# Fitting a two-helix minibinder to a bacterial STAS domain

How does a small protein grip a surface where acidic, basic and oily side chains lie close together? Covering the oily groups is favorable, but a charge that loses its water usually needs a polar partner in return. That is the problem posed by this site on a bacterial STAS domain protein.

Target sequence: MLSPKVELRTEQGILYAEFWDCLRLDPAPVKDLLSKYKTAAAEGSRPDLIIDFSGVTFAGSAALSGFVNLQRTCRQNGGRILLCNLEPTVSEAFRLSRLDSMFSFVADPPAAFQALDA

Starting binder, 63 residues: NEEIIELLLMIRAKFVKFKNFISRVEASGGGSISPELIKEEHQRFVNDVAELLEELKEAIKAQ

Co-folded model of the target and the binder:
Amino acid sequence: MLSPKVELRTEQGILYAEFWDCLRLDPAPVKDLLSKYKTAAAEGSRPDLIIDFSGVTFAGSAALSGFVNLQRTCRQNGGRILLCNLEPTVSEAFRLSRLDSMFSFVADPPAAFQALDA
Amino acid sequence: NEEIIELLLMIRAKFVKFKNFISRVEASGGGSISPELIKEEHQRFVNDVAELLEELKEAIKAQ
């Protein structure tokens, strides 16, 4: 119940990821997300991915670097990643790790769904 | 103490996550979020907060 994990589901035809019990985001849930994304894409899912950071308050550079592989894989599949619901501490962590320009940030899931359907 | 602070931060994070979910439901106009998902998210929130509050109580007793 209190173990950090990531869950991936399809919402409105688009892959939607949530972190659970990841107050401090570790590398393991990010590696697990990559694995789950690869499986979903291999099964024919639309290659776009929305990642909801609700509940994540802190993230170290080791965890954030895991998103580079996810971005690369997603682009190879022809998809986009949109990151949403980032608290300022997490946005700053991306900036300090010099990863902010590699990703697309939107305010919330409605903005993410609009961006992918527009 | 650090354990108590950490548990409080975890509880706050549960409220933030649930608040963001409710905001998403409201923004959808009620059409794109299934009643089953709403029920699941609500139950998970209640269960998780109850578990964290029990852990907080035990941490305070161990002071």

None of these binders has been made or tested; their structures and binding effects are all computed. Each variant makes one swap in the parent sequence, meaning the best design so far, and is compared with it.

## Helix 1 and the neighboring target loop

How would you rate K14H as a change to binding?

Prediction: Harmful, most likely. The binder's K14, on helix 1, forms a salt bridge with target D21. Histidine hydrogen-bonds to D21 and rests against target W20, but it is shorter and usually uncharged, which may make it a poorer partner for aspartate. Among other shifts, binder R12 loses its salt bridge to target E87. The parent sequence keeps K14.

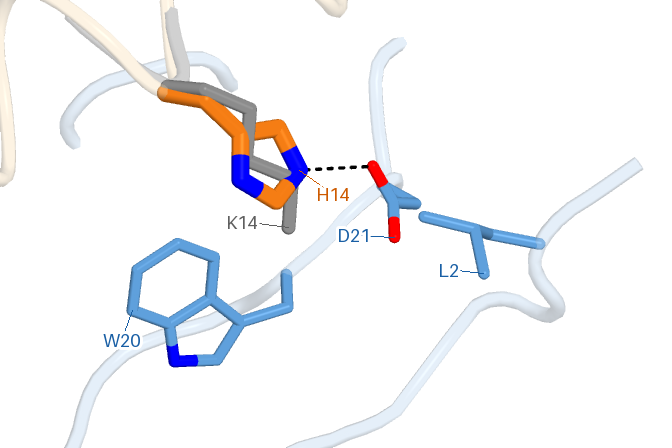
K14H near target L2, W20 and D21, with the old binder laid onto the new pose; in close-ups the old side chain is gray, the new one orange and target residues blue. Here and below, any dashes link polar atoms that lie close in one sampled model; the discussion ignores those that don't recur across predictions.

Would you expect the E6Y variant to keep, gain or lose binding?

Prediction: Likely to gain binding. Early in helix 1, the binder's E6 lies against target L23 and pairs with target R24. Tyrosine keeps the leucine contact and gives up the salt bridge, so the contacts alone do not explain the gain. Perhaps an uncharged side chain is more comfortable beside leucine. E6Y joins the parent sequence.

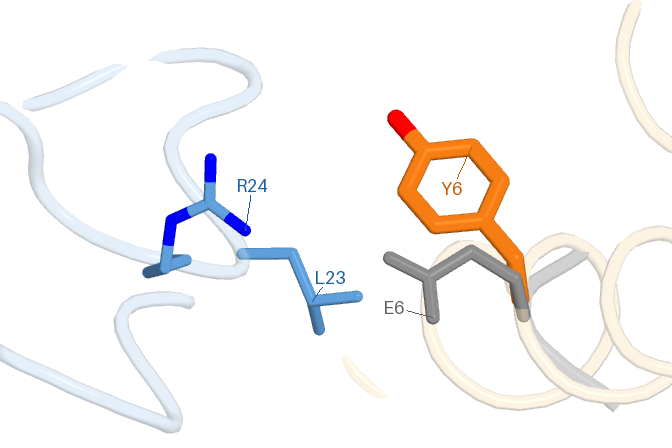
E6Y beside target L23 and R24.

## Helix 2 and the connecting loop

How would binding shift if the binder took on D48W?

Prediction: It would likely weaken a great deal. The binder's D48, on helix 2, touches target L2 and sits near target D21, another negative charge. Tryptophan removes that possible repulsion, but loses the L2 contact and only grazes target M1. Binder E41 also comes away from target W20. The large ring may fit poorly here, and D48 stays.

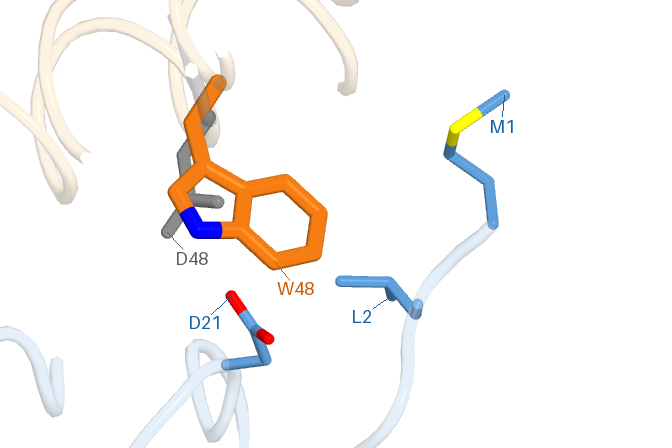
D48W with target M1, L2 and D21.

Suppose D48Y were present. Would this be a poorer binder?

Prediction: Yes, a much poorer one. Tyrosine lies against target L2 and W20, which looks attractive, although binder E51 loses a hydrogen bond to the L2 backbone. These contacts hardly account for so large a drop. Both rings fare badly, suggesting that the position prefers something small or acidic, and the parent sequence is unchanged.

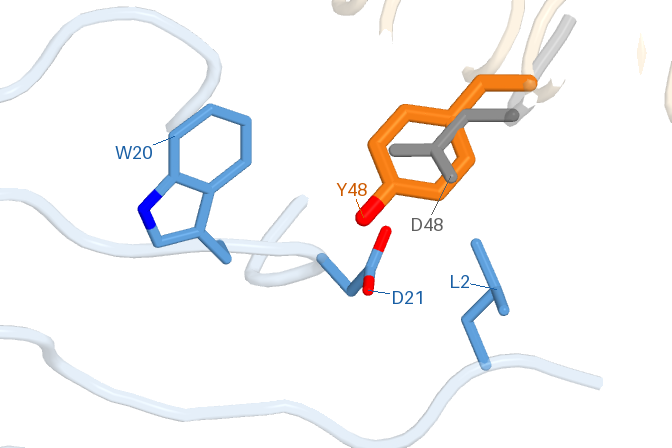
D48Y with target L2, W20 and D21.

If E41P were the only difference from the parent sequence, would binding remain the same?

Prediction: No, it would decrease. The binder's E41 leans on target W20, despite the like charge of target E18 nearby. Proline makes no lasting contact, and the salt bridges from binder R44 to target E7 and from binder R24 to target E11 disappear, though R24 finds target D52. Lacking a backbone NH, proline may also distort helix 2. E41 is retained.

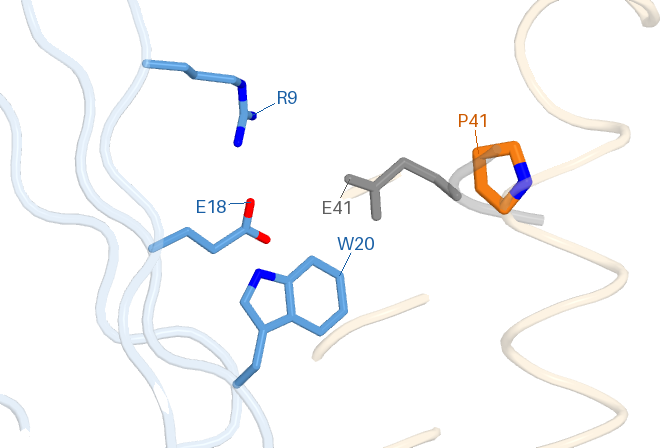
E41P near target R9, E18 and W20.

What is your verdict on S32T?

Prediction: Neutral, most likely. In the loop between the binder's helices, S32 rests against target Q12, and threonine does the same. Both are small and carry a hydroxyl, and the extra methyl group appears to add little. The swap is not carried forward.

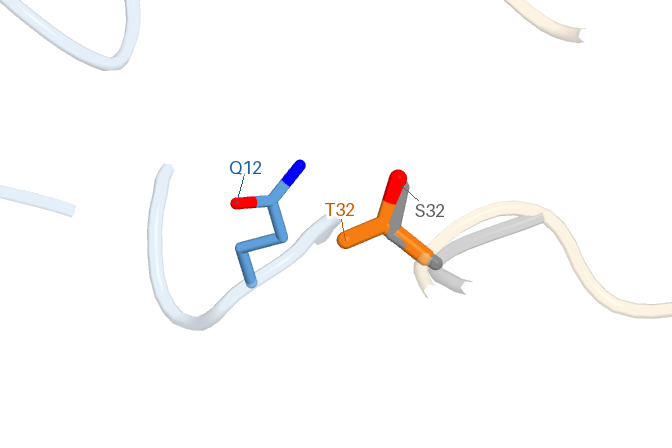
S32T beside target Q12.

## The binding face of helix 1

Should the K17L variant keep, gain or lose binding?

Prediction: Likely to lose binding, and heavily. The binder's K17 forms a salt bridge with target E18, hydrogen-bonds to the backbone of target F19, and lies along target W20 and S54. Leucine offers hydrocarbon but cannot supply either polar interaction, a plausible reason for the loss. The variant cannot be placed reliably on the target, so its contacts are unknown. K17 stays.

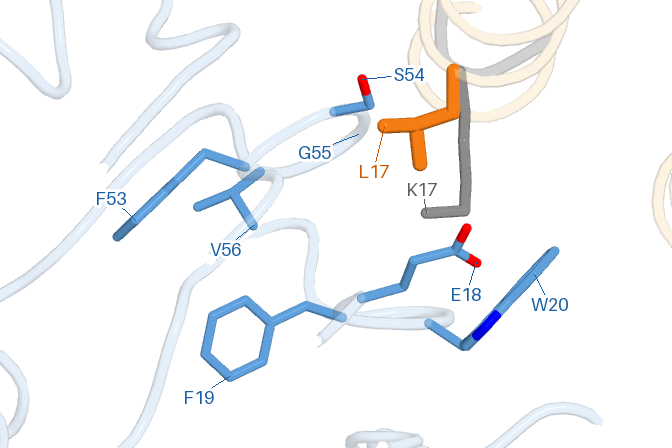
K17L laid onto the earlier design's pose, among target residues including E18, F19, W20 and S54.

What would happen to binding with K17A?

Prediction: It would likely weaken sharply. Alanine still touches target S54, but lysine's contacts with target E18, F19 and W20 are gone. New salt bridges, from binder R24 to target E18 and binder E41 to target R9, do not make up the difference. Since alanine and leucine both suit helices, the missing charged tip is the likeliest common cause. The parent sequence keeps its lysine.

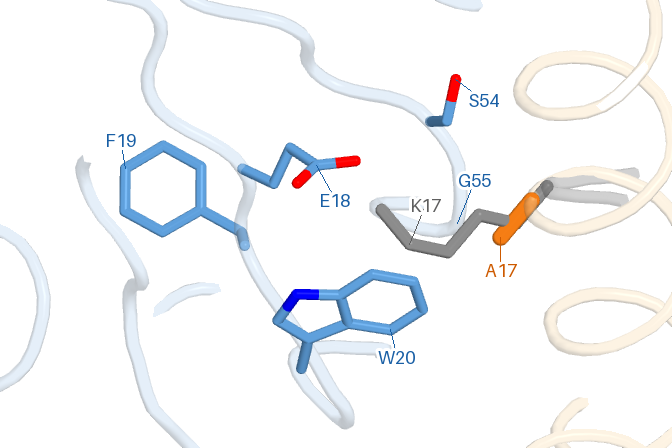
K17A with target E18, F19, W20, S54 and G55.

Suppose the binder carried R12F. Would it bind less well?

Prediction: Yes, far less well. The binder's R12 reaches target E87 to form a salt bridge, whereas phenylalanine finds no stable partner. Binder N20 also stops touching target N85, and new polar contacts elsewhere do not compensate. A neutral ring seems a poor match for this acidic spot, so R12 remains.

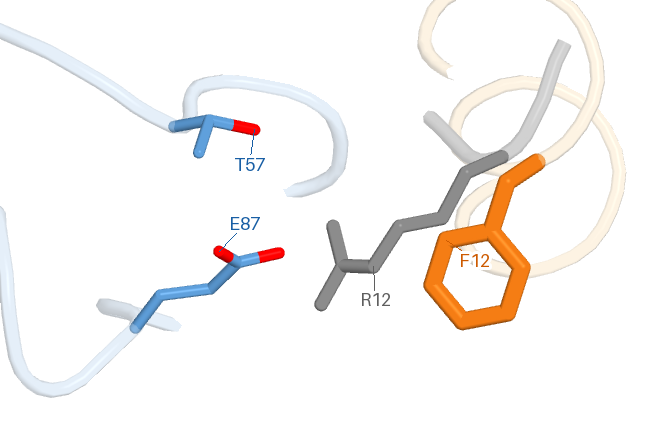
R12F near target T57 and E87.

With R12I as the only change, would binding hold steady?

Prediction: No, it would decrease greatly. Isoleucine likewise gives up the bridge to target E87 without settling against anything, and binder K17 loses its bridge to target E18. An aromatic and an aliphatic replacement both do badly, which points to arginine's charge and reach as the useful properties. This swap is also dropped.

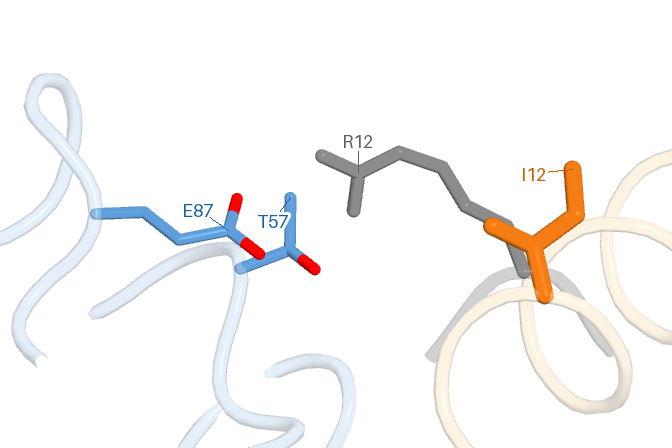
R12I near target T57 and E87.

How would you rate the binder swap R24W?

Prediction: Beneficial, most likely. Late in helix 1, the binder's R24 pairs with target E11, hydrogen-bonds to target Y16 and touches both Y16 and target P109, but it also sits near the positive target R9. Tryptophan trades the polar bonds for broad packing across target E11, Y16, P109, P110 and F113.

Prolines and aromatic rings are good partners for a flat indole, so the gain plausibly comes from covering this patch, perhaps helped by removing a charge beside target R9. R24W joins E6Y in the parent sequence.

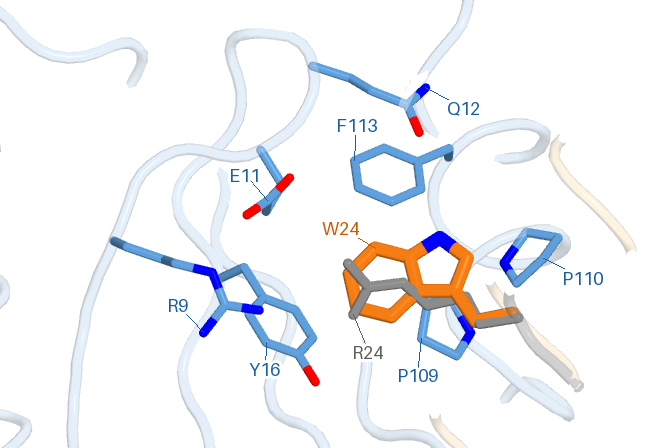
R24W with target R9, E11, Q12, Y16, P109, P110 and F113.

## The rim and center of the interface

Is the Y6H variant expected to keep, gain or lose binding?

Prediction: Likely to keep it. The binder's Y6 rests on target L23, while histidine only brushes it. Close packing there therefore seems dispensable, and the earlier gain may owe more to removing glutamate than to adding tyrosine. With no clear advantage to histidine, Y6 stays.

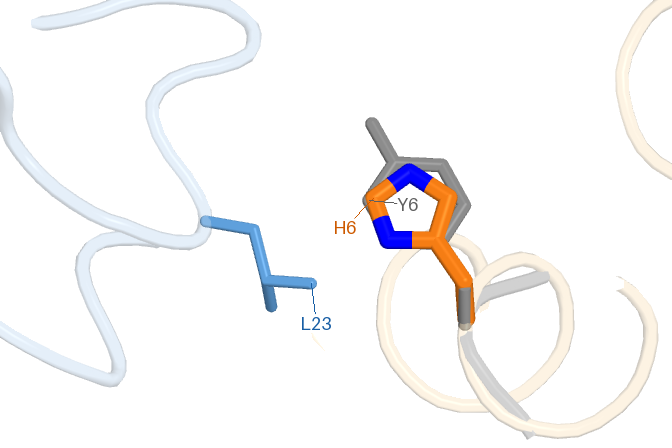
Y6H beside target L23.

How would binding respond to E55D?

Prediction: It would probably not shift. The binder's E55, late in helix 2, makes only glancing contact with target M1. Aspartate keeps the charge but is shorter and has no persistent contact. There is apparently little to lose at this edge, and the parent sequence stands.

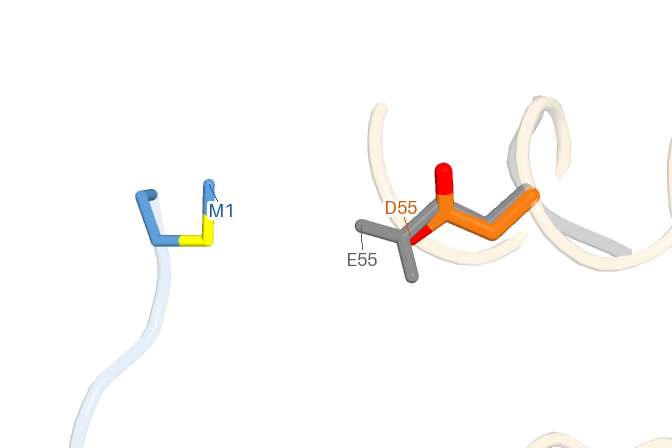
E55D near target M1.

Suppose L9W were introduced. Would the binder be poorer for it?

Prediction: Yes, much poorer. On helix 1, the binder's L9 nestles against target L23 and F58. Tryptophan is also hydrophobic, but may be too bulky for that space. No trustworthy bound arrangement emerges for this variant, so crowding remains an inference. L9 is kept.

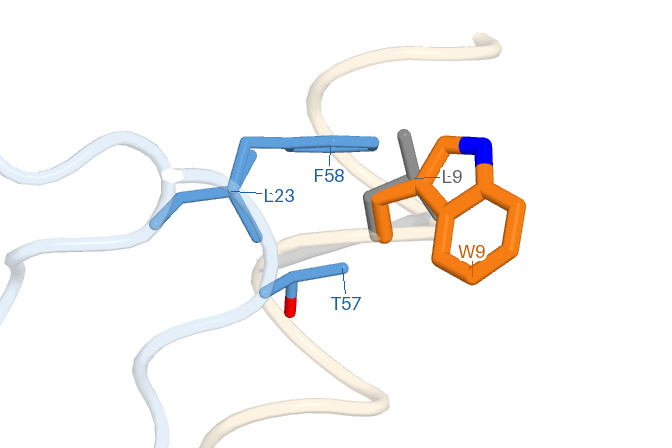
L9W laid onto the earlier design's pose, with target L23, T57 and F58.

If K14P alone distinguished a variant from the parent sequence, would binding be unchanged?

Prediction: No, it would fall steeply. Proline loses lysine's salt bridge to target D21 and makes no steady contact of its own, while binder M10 also parts from D21. Histidine is already unfavorable here, and proline probably adds a disturbed helix to the cost of the missing charge. K14 stays.

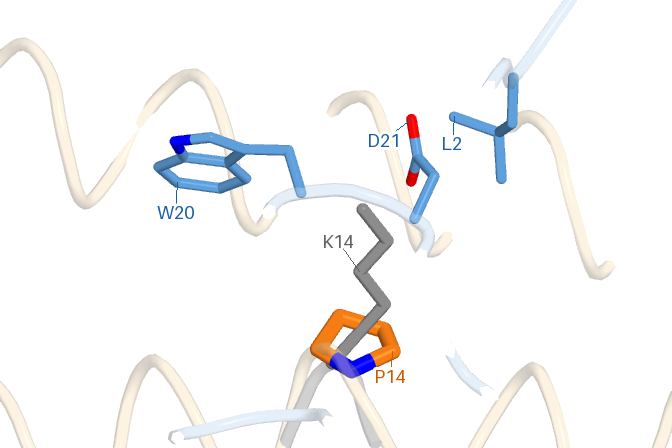
K14P with target L2, W20 and D21.

How would you judge the effect of L37I?

Prediction: Neutral, most likely. Near the start of helix 2, the binder's L37 lies against target R9, and isoleucine preserves that contact with the same amount of hydrocarbon. Binder E41 gains a salt bridge to R9, with no evident net benefit. The parent sequence keeps leucine.

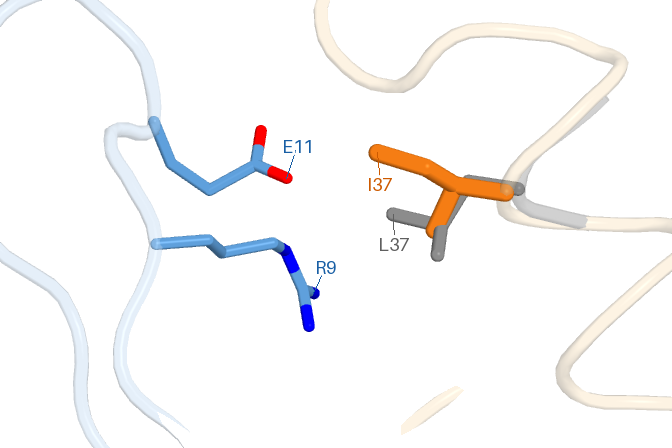
L37I beside target R9 and E11.

Would the V16A variant keep, gain or lose binding?

Prediction: Likely to keep it. The binder's V16, on helix 1, just skims target G55 and E87, and alanine skims only E87. Although it neighbors binder K17, this side chain seems to contribute little to the interface. The swap is not adopted.

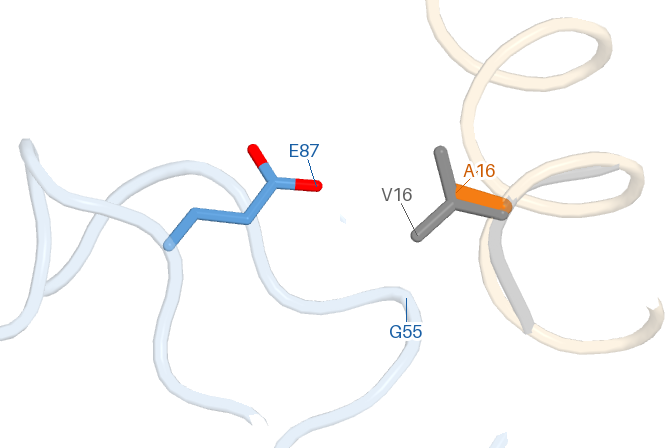
V16A near target G55 and E87.

How would binding change if the binder took on K17W?

Prediction: It would likely weaken severely. Tryptophan cannot reproduce lysine's salt bridge to target E18, and its rigid ring is unlikely to follow the same path past target W20 and S54 to the F19 backbone. Its actual contacts are unknown, because the variant's placement is uncertain. Small, medium and large neutral replacements all do badly, suggesting a need for a slender, positive side chain. K17 remains.

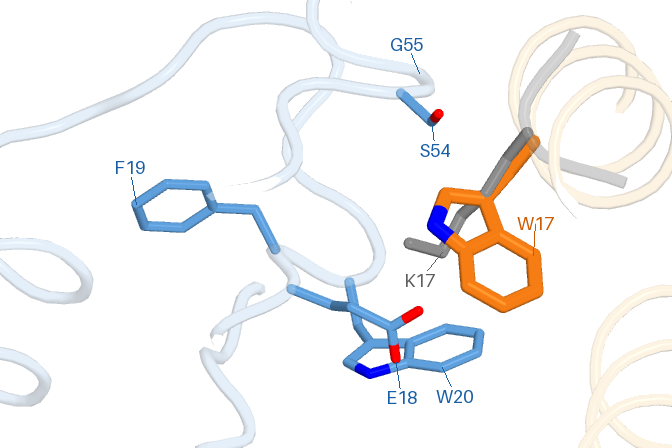
K17W laid onto the earlier design's pose, with target E18, F19, W20, S54 and G55.

## The whole interface

The best design overall carries E6Y and R24W. It is predicted to bind far better than the starting binder, and its interface is modelled with confidence.

Final binder: NEEIIYLLLMIRAKFVKFKNFISWVEASGGGSISPELIKEEHQRFVNDVAELLEELKEAIKAQ

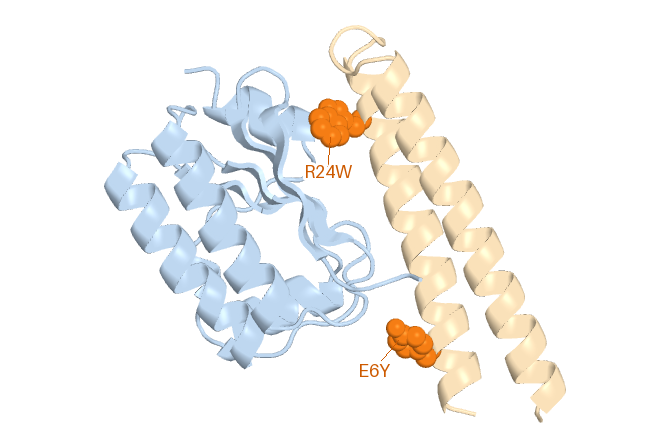
The final complex, with the target pale blue, the binder pale orange and the side chains introduced by E6Y and R24W as orange spheres.

So what does this target want from a binder? The predictions favor a helix 1 with positive charges in the middle: binder R12, K14 and K17, facing target E87, D21 and E18 respectively. On either side they favor uncharged packing, with tryptophan at binder position 24 over target Y16, P109, P110 and F113, and leucine at binder position 9 against target L23 and F58. At binder position 6, tyrosine is preferred to glutamate, and histidine serves about as well as tyrosine.

On helix 2, the predictions favor keeping E41 and D48 over the replacements tried, despite the like charges nearby, and they tolerate modest swaps at binder positions 16, 32, 37 and 55. They argue against neutralizing the central positive residues, putting proline at helical positions 14 or 41, and placing tryptophan at position 9 or a large aromatic ring at position 48.